The target was the flagellar FliJ protein of Jiulongibacter sediminis: MRKINQTKRLINTAKVLRDRKSELEQAQNEVEYFLDVLNDLKTKTIGDSQKSLKVARFVQEFHHFQRLIKRLLQEDNDLHHDIAEDAQEKAMVDTETFGDVRYFKSEMKDFEKNYKEYKYKFRTFVADFDYLSDKVA

The starting design was a 63-residue minibinder: QSPVNRILTPIAADLLAKINAAGKSSIEVIEQLIDDAVSEFEQWQEDNGHDDYDPEKYMDEDD

Backbone model:
């Protein structure tokens, strides 16, 4: 009845955390791949100081995203643990835990926007670089 | 209010019973029970074409 409805909210909250964790794990894999691409570009930009500086900036910023993703993954795991503690104690998500999840959702929204915009900037750079690298004859 | 949210009733009732039966088991047991309930719900969504259900919409609703 009322406890069942509160358990429904608990399941929905856990699913939000699972979906966000999956999104963060995919972003983590993407960043690792982008850093591998940038590592290859380091050798291809030897002798071009402007392109070499852009590569270094992308590496620095993707390391920032990597640290942010690790922090958000830890927060997601901590919230999942908090939900389990709430469930064990009272079969419902505590009000404080709901507040923490709402804050986490806000952090995820900012991350998604910033990461999407930065990925676009990176992919544009790589595309322009490949075009210039392929210009021969 | 959503028909999909009402389908959660048997999954939630089962989870509640399992949490009560687990008592003071380790928190990892409770985490797994919750994960299993979410997985069961996701399987139902996939089987019934409700892949676009947004759980965030139903977190914030008052009971």
């Amino acid at each position: 009845m009322r406890k069942i409805n509160q358990t429904k909210r608990l399941i929905n909250t856990a699913k939000v955390l699972r979906d966000r964790k999956s999104e963060l794990e995919q972003a983590q894999n993407e960043v690792e791949y982008f850093l591998d691409v940038l590592n290859d570009l380091k050798t291809k930009t030897i002798g071009d100081s402007q392109k070499s500086l852009k590569v270094a900036r992308f590496v620095q910023e993707f390391h920032h995203f990597q640290r942010l993703i690790k922090r958000l993954l830890q927060e997601d795991n901590d919230l999942h643990h908090d939900i389990a503690e709430d469930a064990q104690e009272k079969a419902m998500v505590d009000t404080e835990t709901f507040g923490d999840v709402r804050y986490f959702k806000s952090e995820m929204k900012d991350f998604e926007k910033n990461y999407k915009e930065y990925k676009y900037k990176f992919r544009t750079f790589v595309a322009d670089f490949d075009y210039l690298s392929d210009k021969v004859a | 209010q959503s028909p999909v949210n009402r389908i959660l009733t048997p999954i939630a009732a089962d989870l509640l019973a399992k949490i009560n039966a687990a008592g003071k088991s380790s928190i990892e047991v409770i985490e797994q029970l919750i994960d299993d309930a979410v997985s069961e719900f996701e399987q139902w969504q996939e089987d019934n074409g409700h892949d676009d259900y947004d759980p965030e919409k139903y977190m914030d609703e008052d009971d």

The site was a helical surface formed mainly by target residues K3 to R20 and H80 to Q88. The binder's first helix lay against target I4, T7, K8 and I11. Its second helix ran from target Q88, past A84 and L10, to the basic pair K15 and R18, and its C-terminal loop reached target R9, N12, V16 and K105. All structures here were modeled, so every effect on binding is a prediction rather than a measurement.

The first mutant, D63L, left predicted binding essentially unchanged. The binder's last residue had only grazed target N5 and R9, whereas leucine packed against target N5 and K8 and made a backbone hydrogen bond to the former. Contacts at a free chain end may be worth little, and the starting design remained the current lead.

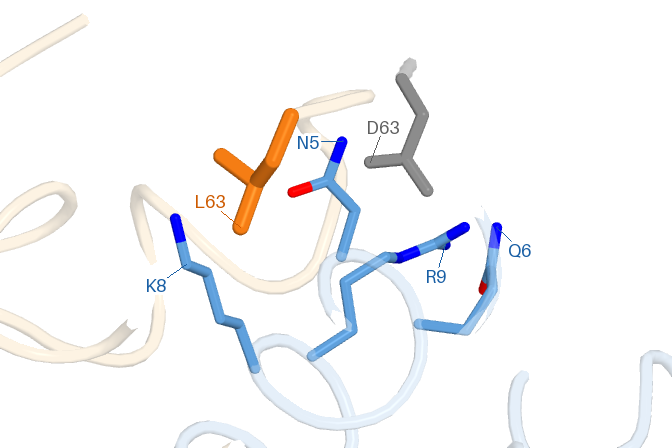
D63L beside target N5, Q6, K8 and R9, with the old side chain in gray, the new one in orange and target residues in blue. Dashes in these pictures mark polar contacts in a single prediction; the discussion ignores those that don't recur across predictions.

M59D improved predicted binding. In the binder's C-terminal loop, methionine had rested on target N12, T13, V16, F98 and V101, with a backbone hydrogen bond to R9. Aspartate traded these for a hydrogen bond to target N12 and a salt bridge with K105, while binder Y58 settled onto target R9 and N12. An acid suits these basic surroundings, though the loop's rearrangement may have mattered as much. This mutant became the current lead.

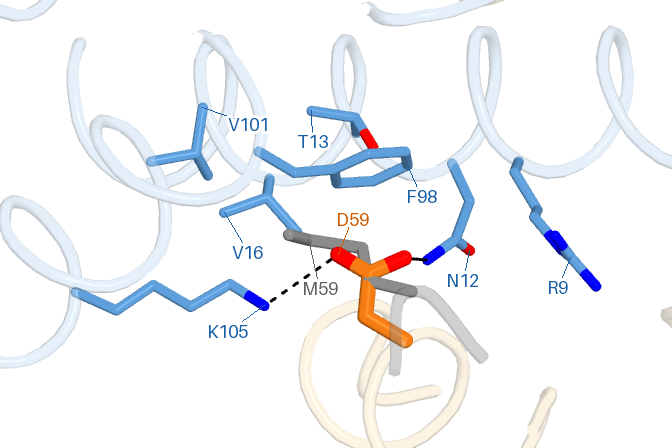
M59D with target R9, N12, T13, V16, F98, V101 and K105.

Combining L16N with A37L sharply reduced predicted binding. In the first helix, asparagine gave up leucine's packing on target K3 and hydrogen-bonded to T7 instead. In the second, alanine had sat against target I11, but leucine found no stable contact. Either lost nonpolar packing or excess bulk could have been responsible, and neither change was kept.

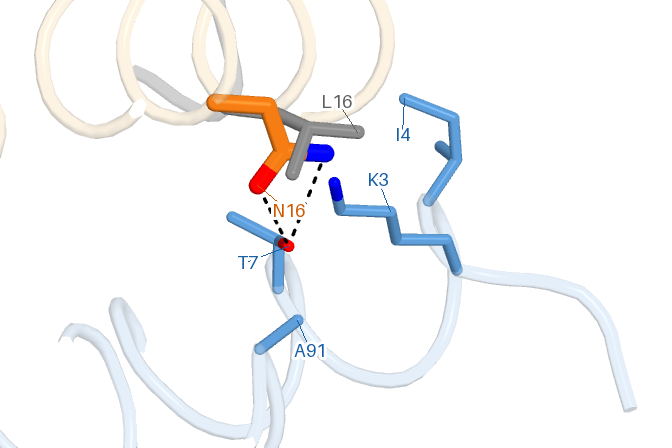
L16N with target K3, I4, T7 and A91.

A12N and L15F, both in the first helix, were together predicted to impair binding severely. Asparagine still touched target T7 and K8, as alanine had. Phenylalanine kept target I11 but left T7 for L10 and A87, and binder N5 lost its hydrogen bonds to target K8. Two larger side chains may have disturbed the seating of the helix, and the pair was dropped.

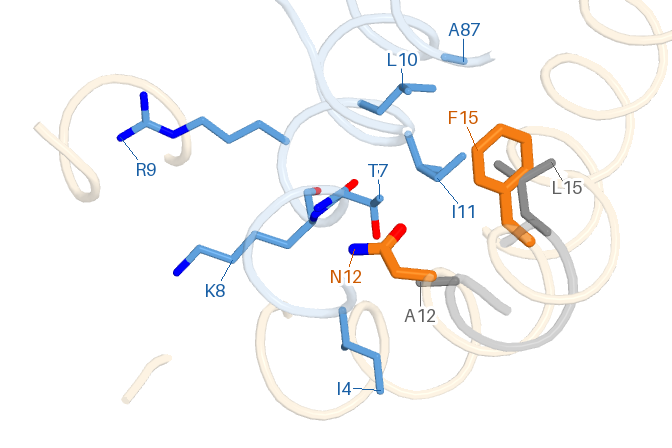
A12N and L15F among target I4, T7, K8, R9, L10, I11 and A87.

With P55K, predicted binding was reduced, so the current lead stood. This loop proline had packed on target K15 and V16 and made a backbone hydrogen bond to N12. Lysine exchanged those contacts for a salt bridge with target E23, at the price of lying near the like-charged R20. Binder Y53 also lost its hydrogen bond to target N12, suggesting that proline had helped hold the loop in position.

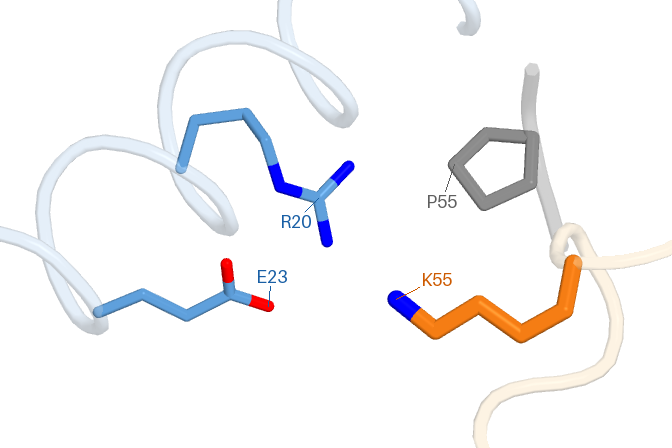
P55K with target R20 and E23, the old binder superimposed on the new pose.

The double mutant I19R and Y58R showed a large reduction in predicted binding and was discarded. In the first helix, isoleucine had packed on target A87, whereas arginine reached A91 and hydrogen-bonded to the backbone of target A87, Q88 and E89. In the loop, tyrosine's packing on target R9 and N12 gave way to a positive charge close to R9. Repulsion was a plausible cause, but the two changes could not be separated.

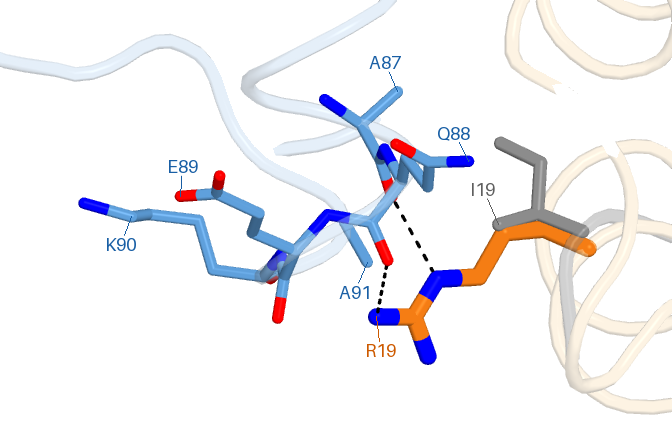
I19R with target A87, Q88, E89, K90 and A91.

I11L with S25I was predicted to impair binding. Binder position 11, in the first helix, only brushed target I11 with either side chain. In the loop between the helices, serine had made a backbone hydrogen bond to target Q88, which isoleucine scarcely reached. A bulky, branched residue may have suited this turn poorly, although I11L could have contributed. Both were left behind.

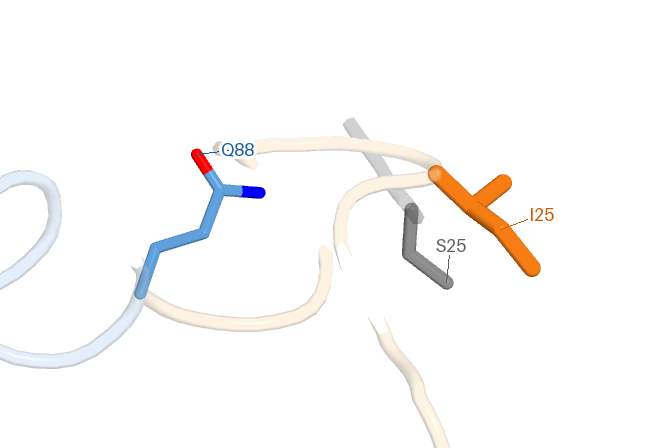
S25I beside target Q88.

When D35L was paired with P55I, predicted binding fell steeply, and the current lead was retained. The second-helix aspartate had made a salt bridge and a backbone hydrogen bond with target R18 and a hydrogen bond to H80, but leucine only packed on H80. Isoleucine touched target N12 and K15 without proline's backbone hydrogen bond or its V16 contact. As with P55K, binder Y53 lost its bond to target N12, so both changes removed polar interactions that may have mattered.

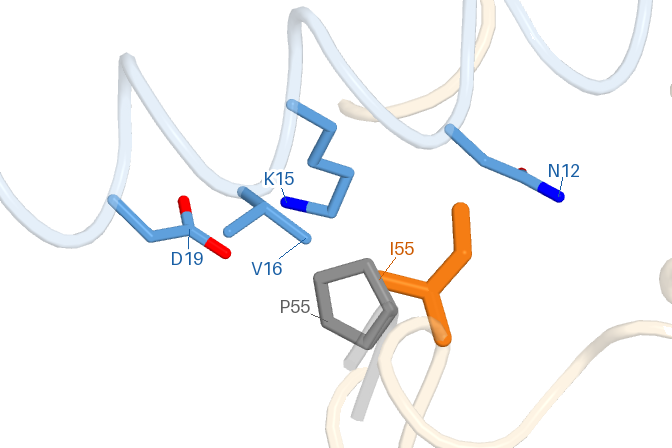
P55I with target N12, K15, V16 and D19.

I7A together with E61L improved predicted binding. Position 7, in the first helix, had no persistent target contact before or after. The loop glutamate had none either, but leucine packed on target K8, R9 and N12, probably exploiting the nonpolar stems of the two basic side chains. That offered the visible explanation, though an indirect effect of I7A could not be excluded. Binder D35 lost its salt bridge with target R18, yet this mutant became the current lead.

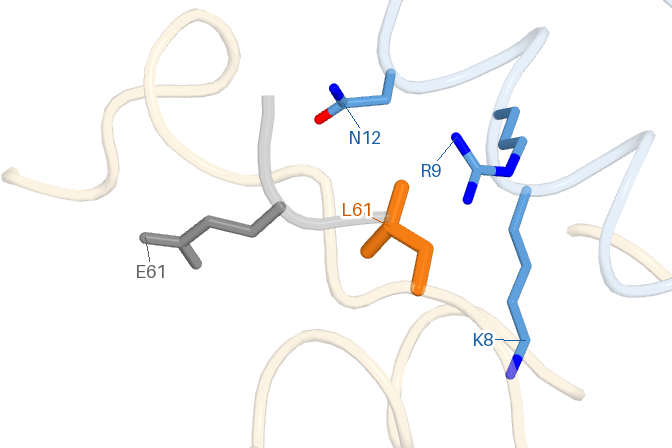
E61L with target K8, R9 and N12, the old binder overlaid on the new pose.

L8R plus L16M, both in the first helix, greatly reduced predicted binding and went no further. Arginine still packed on target K8, and methionine added target I4 to the existing K3 contact. Binder A13 lost target I4, however, and binder I34 lost target I83. A positive charge beside a lysine may have been unfavorable, but the contacts did not clearly explain so large an effect.

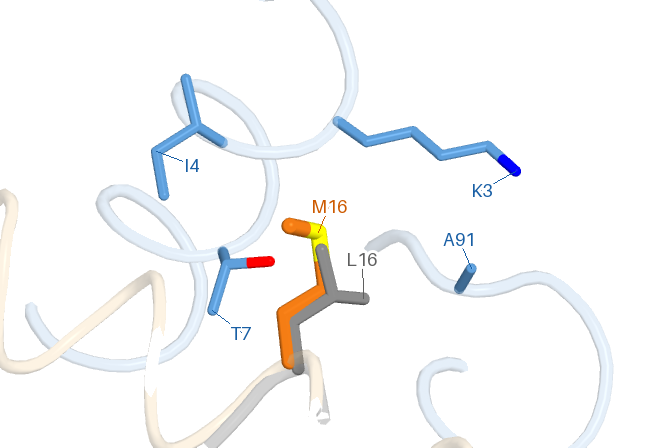
L16M with target K3, I4, T7 and A91.

S39L made no appreciable difference to predicted binding and was not adopted. In the second helix, serine's hydrogen bond to target R18 became leucine packing on the same residue, while binder D35 and V38 lost contacts with it. The gain and losses may have roughly canceled.

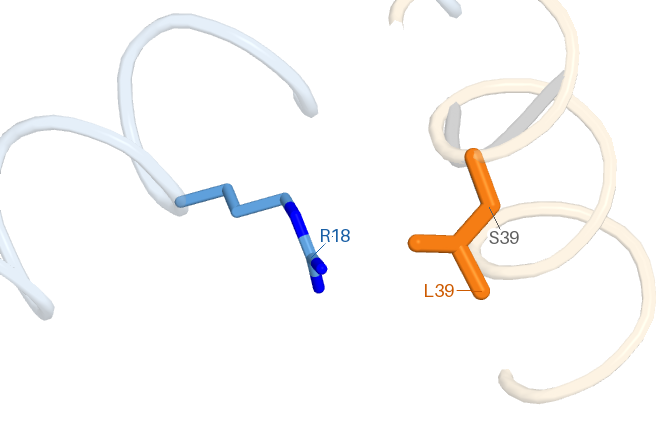
S39L beside target R18.

Predicted binding was also unchanged by D62N. Near the binder's C-terminus, a salt bridge with target R9 became a hydrogen bond, and binder D35 regained its bridge to target R18. The charge at position 62 appeared dispensable, but the current lead kept its aspartate.

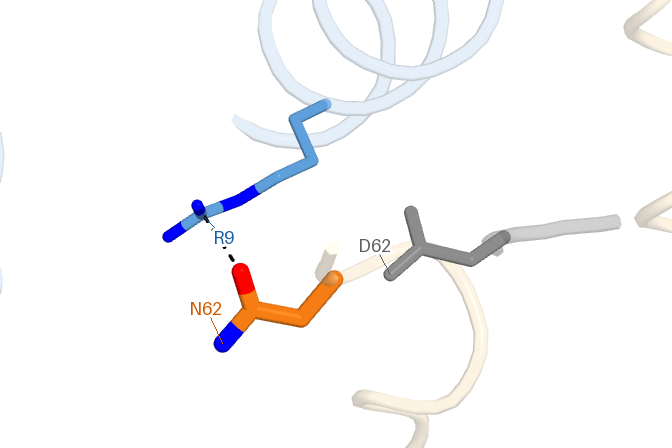
D62N beside target R9, with the old binder superimposed on the new pose.

At the same position, D62S was neutral for predicted binding. Serine let go of target R9 altogether and merely skimmed N5, suggesting that this salt bridge, probably exposed to solvent, contributed little. The change was not kept.

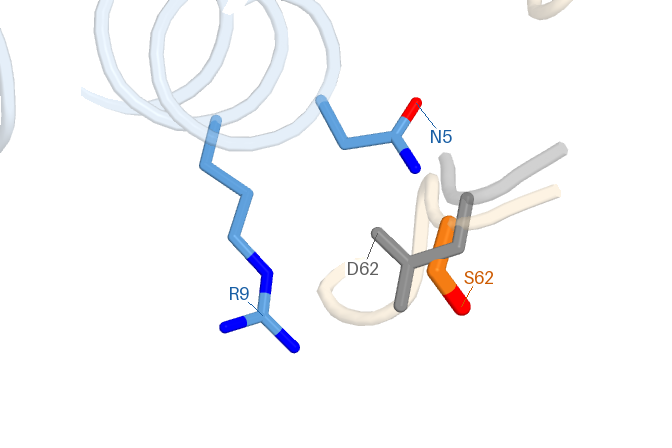
D62S with target N5 and R9.

Q1M left predicted binding about where it was. The binder's N-terminal glutamine had no lasting contact, and methionine only just reached target K8. The bridge from binder D35 to target R18 reappeared without evident benefit, and the current lead stayed.

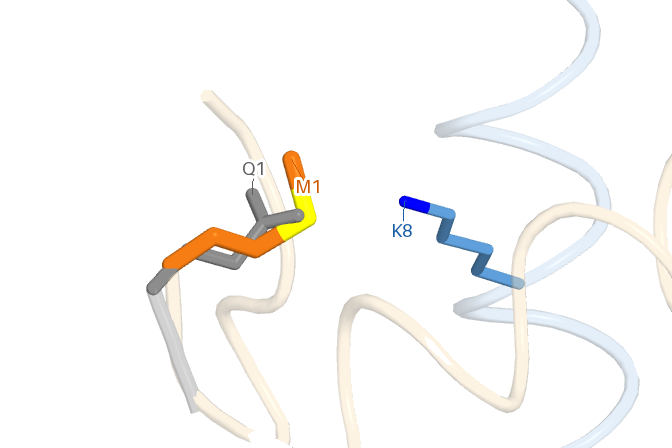
Q1M near target K8.

After E31I, predicted binding was again unchanged. In the second helix, glutamate had packed on target H80 and A84 and hydrogen-bonded to H81, while isoleucine packed on H81 and A84. Binder D35 switched from target H80 to a salt bridge with R18, and binder I27 lost some packing. The position seemed to accept either chemistry, and glutamate was retained.

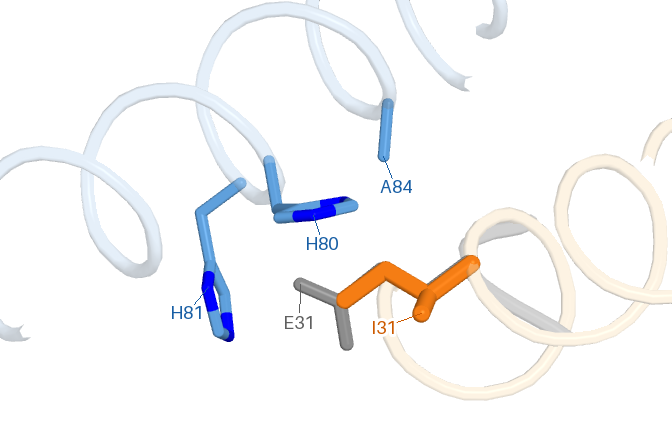
E31I with target H80, H81 and A84.

K24R had no clear effect on predicted binding and was set aside. Both basic side chains, in the loop between the binder's helices, made only glancing contact with target Q88.

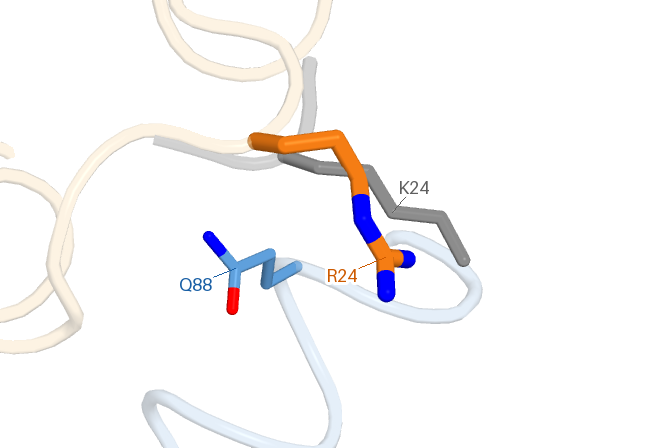
K24R near target Q88.

K24L likewise left predicted binding unchanged and was not carried forward. Leucine was just as marginal against target Q88, and the bridge from binder D35 to target R18 returned once more. Charge at position 24 apparently mattered little.

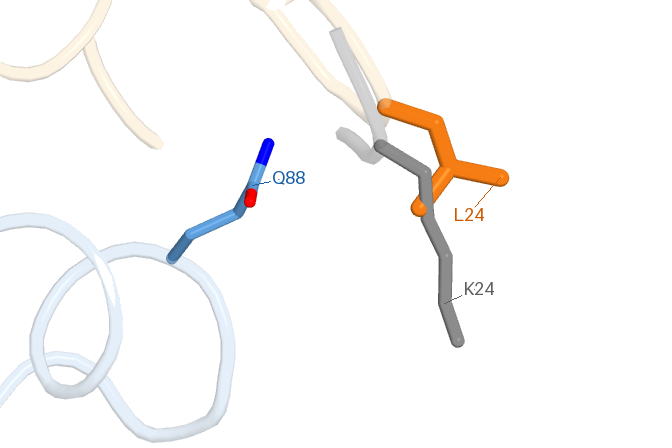
K24L near target Q88.

The best design overall carried I7A, M59D and E61L, with better predicted binding than the start and a confidently modeled interface: QSPVNRALTPIAADLLAKINAAGKSSIEVIEQLIDDAVSEFEQWQEDNGHDDYDPEKYDDLDD

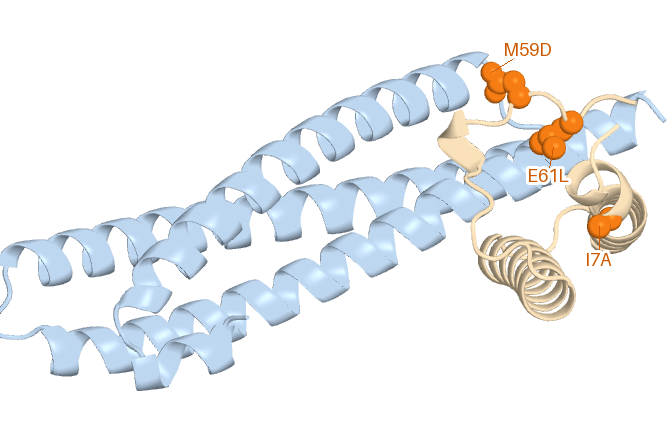
The final complex, with the target in pale blue, the binder in pale orange and side chains that differ from the start as orange spheres.

The predictions favored a binder whose helices kept compact nonpolar side chains against the target. Binder L8, A12, A13, L15 and L16 covered target K3, I4, T7, K8 and I11. Binder I19, I27, I30 and I34 covered the patch around target L10, I83, A84 and A87, with binder A37 and V38 on target I11 and A14. Around this core, binder S25 bonded to target Q88, and the acidic D35 and E42 engaged target R18 and, for E42, K15. In the C-terminal loop, the favored residues were proline at 55, aspartate at 59 and leucine at 61, the last against target K8, R9 and N12. D59 had no stable contact in the final model, so its benefit may have been indirect.

The predictions argued against larger or more polar residues in the helical core, replacing binder P55, and adding positive charge near target K8, R9 or R20, although most of this evidence came from paired changes. Binder positions 1, 24, 31, 39, 62 and 63 tolerated the substitutions tried, with no predicted gain in binding.